User: The target is the molybdenum-pterin-binding protein MopA.

Target sequence: MTRTRHERPTFQLRLVADRDVVLGPGKIDLLAAIAREGSITAASRALNMSYKKAWQLIETMNRHFPSEVIATSTGGSTRGGAELTSLGEELLARYRAIERRLDPEACDDARALLALMAGEA

Starting antibody Fv, numbered sequentially along each chain: VH: QVQLVQSGAEVKKPGASVKVSCKASGYTFTDYYINWMRQAPGQGLEWMGWIFVDVGLTTYADKFQGRVTFTLDTSISTAYMELSRLRSDDTAVYYCARPLLPYAPGTGFAIWGQGTLVTVSS VL: DVVMTQSPLSLPVTLGQPASISCRSSQSLLGYLGKTFLHWYLQKPGQSPQLLIYEASNRASGVPDRFSGSGSGTDFTLKISRVEAEDVGVYYCMQVERTRRTFGQGTKLEIK

Co-folded model of the target and the binder:
Amino acid sequence: MTRTRHERPTFQLRLVADRDVVLGPGKIDLLAAIAREGSITAASRALNMSYKKAWQLIETMNRHFPSEVIATSTGGSTRGGAELTSLGEELLARYRAIERRLDPEACDDARALLALMAGEA
Amino acid sequence: QVQLVQSGAEVKKPGASVKVSCKASGYTFTDYYINWMRQAPGQGLEWMGWIFVDVGLTTYADKFQGRVTFTLDTSISTAYMELSRLRSDDTAVYYCARPLLPYAPGTGFAIWGQGTLVTVSS
Amino acid sequence: DVVMTQSPLSLPVTLGQPASISCRSSQSLLGYLGKTFLHWYLQKPGQSPQLLIYEASNRASGVPDRFSGSGSGTDFTLKISRVEAEDVGVYYCMQVERTRRTFGQGTKLEIK
């Protein structure tokens, strides 16, 4: 389980606090997958991560926000019964909004930084 | 001015599909979720799902999972709702709506389309 | 999942008199930062719904101050201090604490 290899220079957004990466591409991908799939099990499979790892990411987010980022339901739902809370939905939206502001297509400084790098194709 | 304008009324036979459009104007389309609701004659409002326009992420109410699809054409600021395998009890007015604030989908639906009547009859 | 229950379902009111509509949720709607994820809509005859009250107690833009919302947790109330003819329609509460938004059944307000 190696790090993602980046074929071209890229910016990654991370919100960090204490010793945690509170939000980042992996956690945002998990929130999106849960919203799409309706269960943590299906979301973790879609992302090629273990169920245990998915819960660890959720718990990290939950420690740093005033309420839970997802809601689960009990019982025999065939979907496993997970959805975003209103907080989870806002985190997804706000994180994406910041990413768009950092995109080189929309950010002159990001474009300028990439232009200073050596060896670009 | 901020508005959502929907496509016109449709009459369909059971088993067909319908695609309702919702054209946004007067605001930044990609900053908001779009929610879809329906209302059968004489009945209450029913939430069908949402699409987060920025990334095309969708969530569907369980009742419609497998029959409904939300899509976008961002070049014309338009969202679409397609409902397949129509039944007579799908006869309803279909609405799109947008939350009050950008990036805050838990706010109330401040802007609604005018509604699209879809009639399914044999 | 979250069941929203309105009462009454039919509300005949004399013009100029107060009206009160109850909405109860099967789960608390209190969310982050103390927000309450409960909204009220009015659907006038032949029209789309319109937002009246957001987050339990805030009037939406253009809504007269005779409309007020209150409540927290699971019990919510919409009040109209003096009913006018243009207040006729169906009132809905809606929760958004969960992704699966759910509406109450609606309360039809009529002038008797």

Expert: All structures and effects on binding described here are computed predictions, not laboratory measurements.

User: The first round is VL Thr99→Ser, in CDR-L3. The threonine hydrogen-bonds to MopA's Glu83, Leu84 and Glu89. How does serine fare?

Expert: It ranks higher and becomes the template, the design that further edits build on. Serine gives up the side-chain bond to the backbone of MopA's Leu84, but keeps its own backbone bonds to Glu83 and Leu84 and the bond to Glu89. The contacts don't explain the gain; the smaller residue may simply fit more easily.

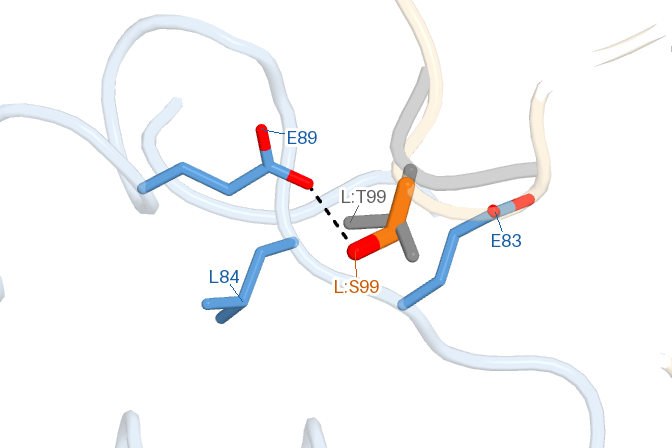
VL Thr99→Ser, with the old side chain in gray, the new one in orange, and MopA's Glu83, Leu84 and Glu89 in blue. Throughout, dashed lines are the polar contacts of just the one model drawn; a bond that most other predictions lack is treated as absent in the text.

User: What about VL Gly34→Asn + VL Arg100→Pro? The glycine, in CDR-L1, has no lasting contact with MopA. The arginine lies against MopA's Glu83 and bonds to it through its backbone.

Expert: The pair ranks far lower and is dropped. No reliable binding arrangement is predicted, so there are no new contacts to read. Proline lacks a backbone NH and could break the bond to Glu83, but replacing a flexible glycine could also distort CDR-L1.

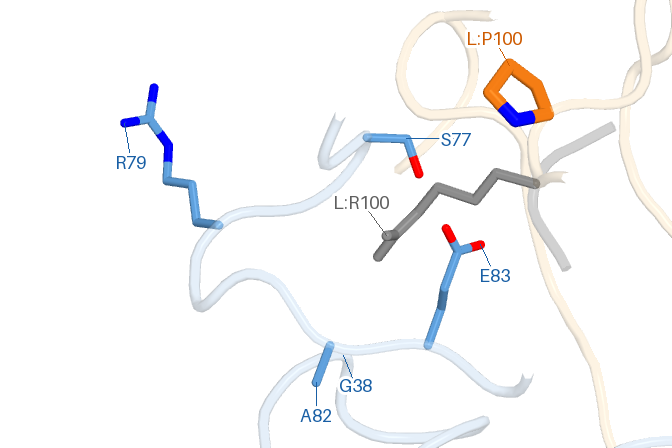
VL Arg100→Pro, with MopA's Arg79, Ala82 and Glu83 among the residues shown.

User: And VL Ser99→Asn, where serine bonds to MopA's Glu83, Leu84 and Glu89?

Expert: That is expected to hurt badly, so serine stays. Again the antibody cannot be placed with confidence. With serine ahead of both threonine and asparagine, this spot probably has room only for a very small side chain.

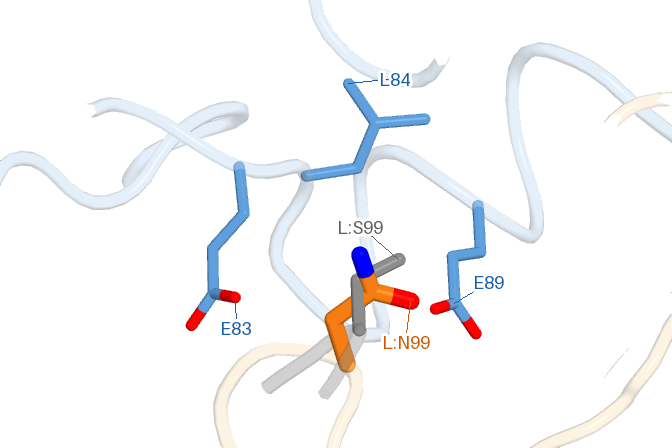
VL Ser99→Asn beside MopA's Glu83, Leu84 and Glu89.

User: Next is VH Phe52→Trp + VL Arg100→Asn. The phenylalanine, in CDR-H2, rests on MopA's helical Leu92, Ala93 and Arg96, and the arginine meets Glu83.

Expert: This ranks far below the template, which stands. Tryptophan touches the same helix residues, while asparagine keeps only the backbone bond to Glu83. Elsewhere, VH Tyr33 and VH Trp50 lose their hold on MopA's Glu89. The larger ring may displace these neighbours, though its effect cannot be separated from the loss of arginine.

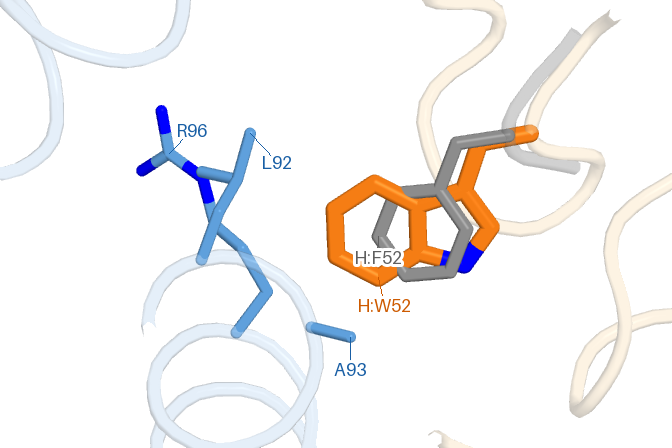
VH Phe52→Trp with MopA's Leu92, Ala93 and Arg96.

User: VL Val96, in CDR-L3, only grazes MopA's Ser86. What does VL Val96→Ser do?

Expert: It is expected to help, and it joins the template. Serine also just brushes Ser86, so direct contacts offer no explanation. A small polar residue might let the loop settle more comfortably.

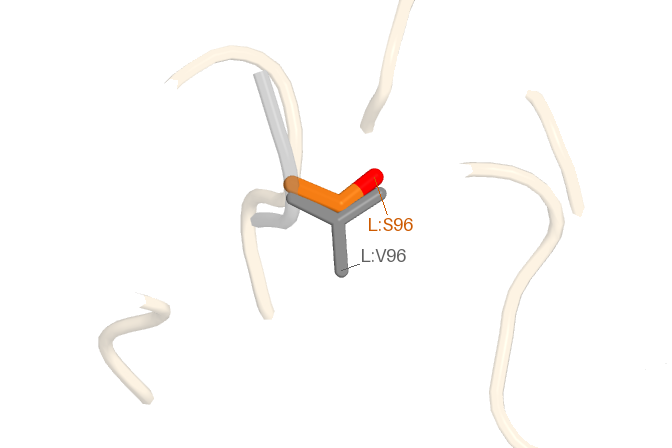
VL Val96→Ser, with no MopA residue near enough to be drawn.

User: From that serine, with its faint contact to MopA's Ser86, how does VL Ser96→His compare?

Expert: Histidine ranks much lower, and serine is kept. A backbone hydrogen bond to MopA's Ser86 appears, but VL Glu97 loses a bond to that same residue. Salt bridges also vanish between VL Arg100 and MopA's Glu83, and between VH Asp54 and MopA's Arg96. Bulk here probably shifts the interface, consistent with serine outranking valine.

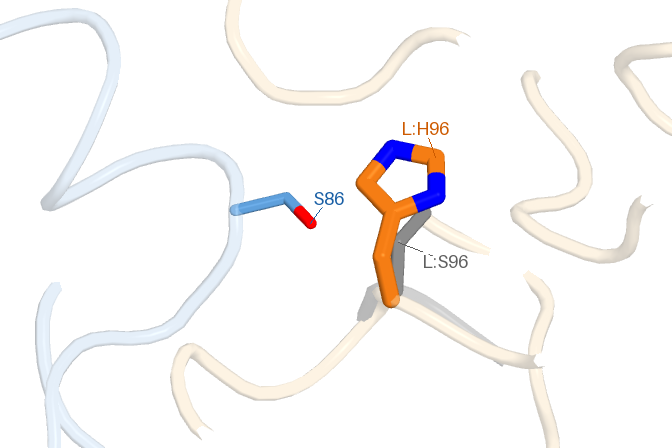
VL Ser96→His next to MopA's Ser86.

User: Consider VL Phe37→Tyr + VL Ser99→Thr. The CDR-L1 phenylalanine leans on MopA's Ser86, while the serine nestles against Leu84 and bonds to it, Glu83 and Glu89.

Expert: Together they are expected to hurt greatly, and neither is carried forward. Tyrosine still meets Ser86, and threonine bonds to the same partners as serine. However, VH Tyr33 and VH Trp50 lose their bonds to MopA's Glu89, and that tryptophan leaves MopA's Ala35. The first round makes threonine a suspect, but the tyrosine hydroxyl may contribute.

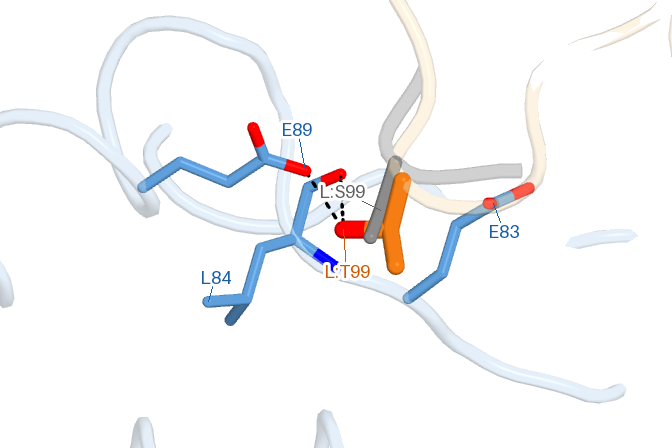
VL Ser99→Thr among MopA's Glu83, Leu84 and Glu89.

User: VH Tyr103, in CDR-H3, covers MopA's Ala93, Arg94 and Ala97. What happens with VH Tyr103→Gly?

Expert: The ranking hardly moves, and the template keeps tyrosine. Glycine makes a backbone hydrogen bond to Arg94. VH Pro105 gains contact with MopA's Glu90, while VH Leu57 loses touch with MopA's Leu92. The gains may offset the losses, or the ring may add little.

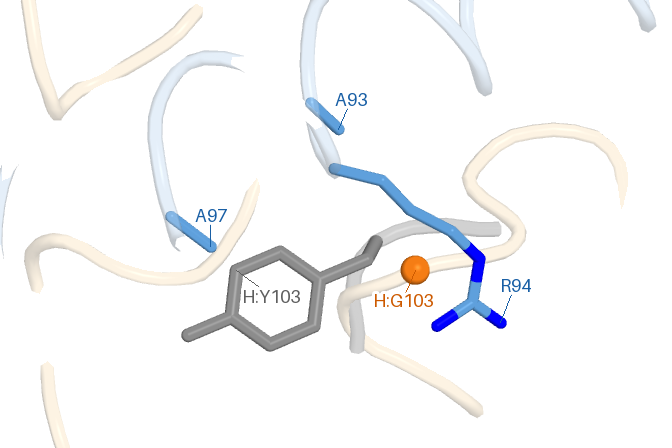
VH Tyr103→Gly facing MopA's Ala93, Arg94 and Ala97.

User: How about VH Tyr33→Phe + VH Val55→Asp? The CDR-H1 tyrosine bonds to the backbone of MopA's Glu89, and the CDR-H2 valine touches Arg96.

Expert: This pair ranks higher, and both edits enter the template. Phenylalanine trades the hydrogen bond for nonpolar contact with MopA's Ala93. Aspartate stays against Arg96 and forms a salt bridge with it, as VH Asp54 loses its own. Better packing or a better-placed charge could be responsible; neither edit is tested alone.

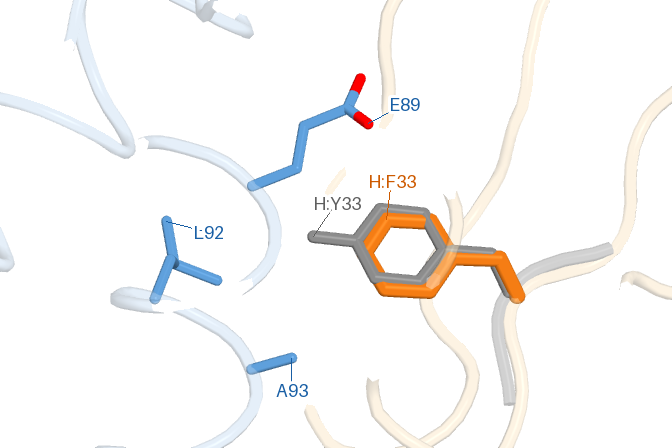
VH Tyr33→Phe near MopA's Glu89, Leu92 and Ala93.

User: Now take VH Asp54→Tyr + VH Tyr103→Gln. The aspartate pairs with MopA's Arg100, and the tyrosine spans Ala93, Arg94 and Ala97.

Expert: The result is about level, leaving the template unchanged. The new tyrosine lies against MopA's Arg96 and Arg100, and glutamine reaches only Arg94. VH Phe33, Trp50 and Phe52 each lose some packing. Aromatic contact with the arginines may compensate for these losses and the missing salt bridge.

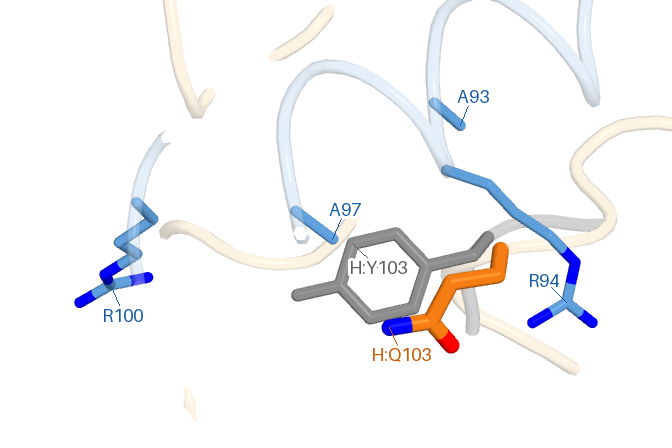
VH Tyr103→Gln with MopA's Ala93, Arg94, Ala97 and Arg100.

User: VL Arg101, in CDR-L3, forms a salt bridge with MopA's Glu89. What is predicted for VL Arg101→Tyr?

Expert: It ranks far lower, so arginine remains. Tyrosine touches Glu89 and hydrogen-bonds to it, but VL Ser99 loses its bond there, and VH Phe52 comes away from MopA's Leu92 and Arg96. A glutamate so surrounded by the antibody probably needs a positive partner, which a neutral ring cannot supply.

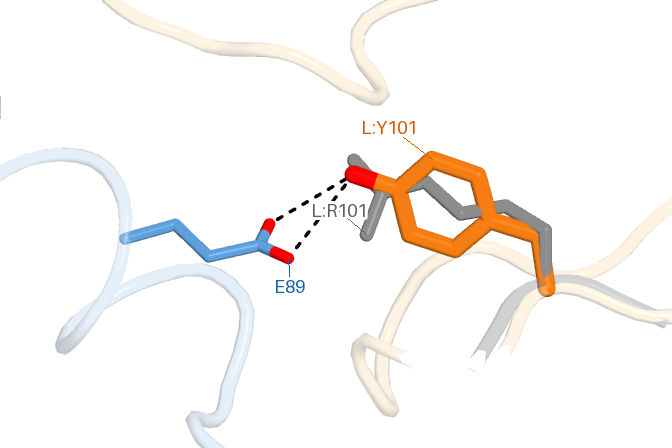
VL Arg101→Tyr beside MopA's Glu89.

User: And VL Arg98→Met in the same loop, where arginine lies along MopA's Ala71 and Glu83?

Expert: Little difference is expected, and the edit is not adopted. Methionine rests on the same strand residues, suggesting that a long side chain matters more here than charge.

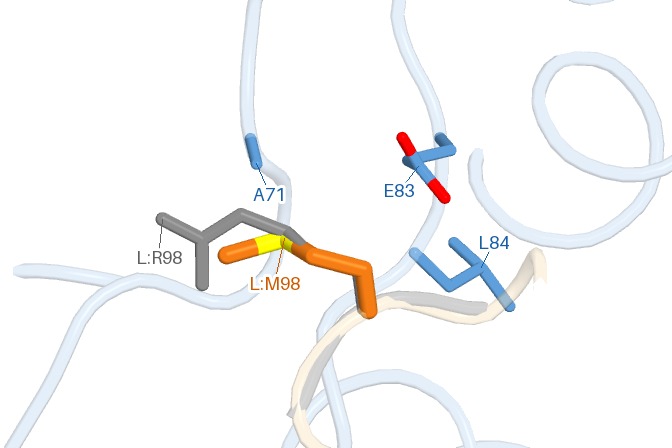
VL Arg98→Met alongside MopA's Ala71, Glu83 and Leu84.

User: What of VH Phe52→Val + VH Leu57→Trp, both in CDR-H2? Phenylalanine contacts MopA's Leu92, Ala93 and Arg96, and leucine contacts Ala32, Ala35 and Leu92.

Expert: They are expected to hurt severely and are set aside. Valine scarcely reaches Leu92, and tryptophan sits on MopA's Ala32 and Arg36, away from Ala35 and Leu92. VH Asp54 gains packing against MopA's Arg100. Poorer coverage of the nonpolar patch is a likely cause, and either edit could contribute.

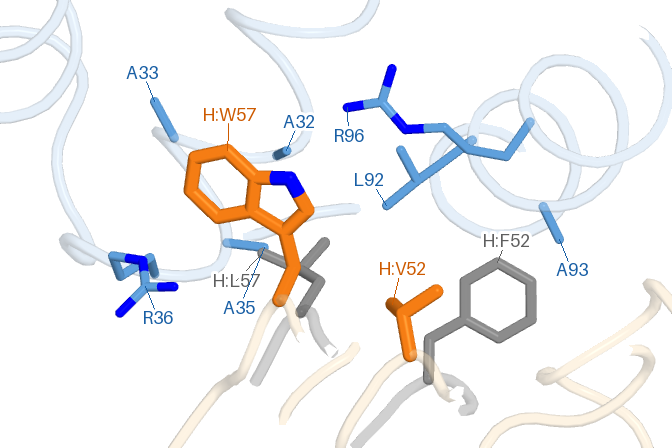
VH Phe52→Val + VH Leu57→Trp, with MopA residues including Ala32, Ala35, Arg36, Leu92 and Arg96.

User: How does VH Tyr103→Phe do, given tyrosine's contacts with MopA's Ala93, Arg94 and Ala97?

Expert: It roughly ties with the template, so tyrosine stays. Phenylalanine touches the same residues, and the hydroxyl appears dispensable.

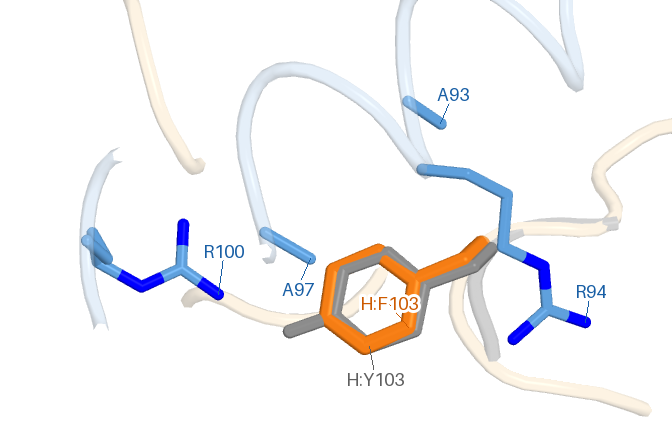
VH Tyr103→Phe opposite MopA's Ala93, Arg94, Ala97 and Arg100.

User: Which design ranks highest overall?

Expert: The one carrying VH Tyr33→Phe + VH Val55→Asp + VL Val96→Ser + VL Thr99→Ser. It ranks far higher than the start, and its interface is predicted with confidence.

Its sequence: VH: QVQLVQSGAEVKKPGASVKVSCKASGYTFTDYFINWMRQAPGQGLEWMGWIFVDDGLTTYADKFQGRVTFTLDTSISTAYMELSRLRSDDTAVYYCARPLLPYAPGTGFAIWGQGTLVTVSS VL: DVVMTQSPLSLPVTLGQPASISCRSSQSLLGYLGKTFLHWYLQKPGQSPQLLIYEASNRASGVPDRFSGSGSGTDFTLKISRVEAEDVGVYYCMQSERSRRTFGQGTKLEIK

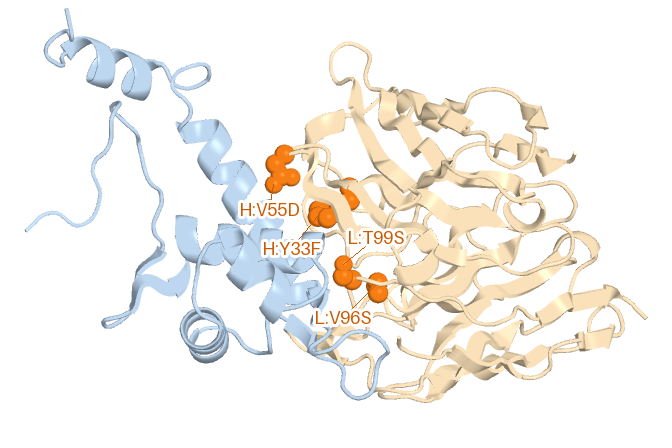
The whole complex, with MopA in pale blue, the antibody in pale orange, and side chains that differ from the start as orange spheres.

User: What does MopA want from a binder?

Expert: The predictions favor a CDR-L3 whose backbone bonds along MopA's Glu83, Leu84 and Ser86, with small serines at VL 96 and 99. They also favor surrounding MopA's Glu89 with a positive charge from VL Arg101 and hydrogen bonds from VL Ser99 and VH Trp50.

On MopA's helices, the preferred design covers the nonpolar surface with VH Phe33, Phe52 and Leu57, and meets the target's Arg96 with an acidic VH Asp55, although that evidence comes from paired edits. VH 103 tolerates varied side chains, and VL 98 accepts methionine.

The predictions argue against larger residues at VL 96 or 99 and against swapping the charge at VL 101 for tyrosine. Resizing VH Phe52 or Leu57 and replacing VL Arg100 also look risky, though none of those edits is isolated.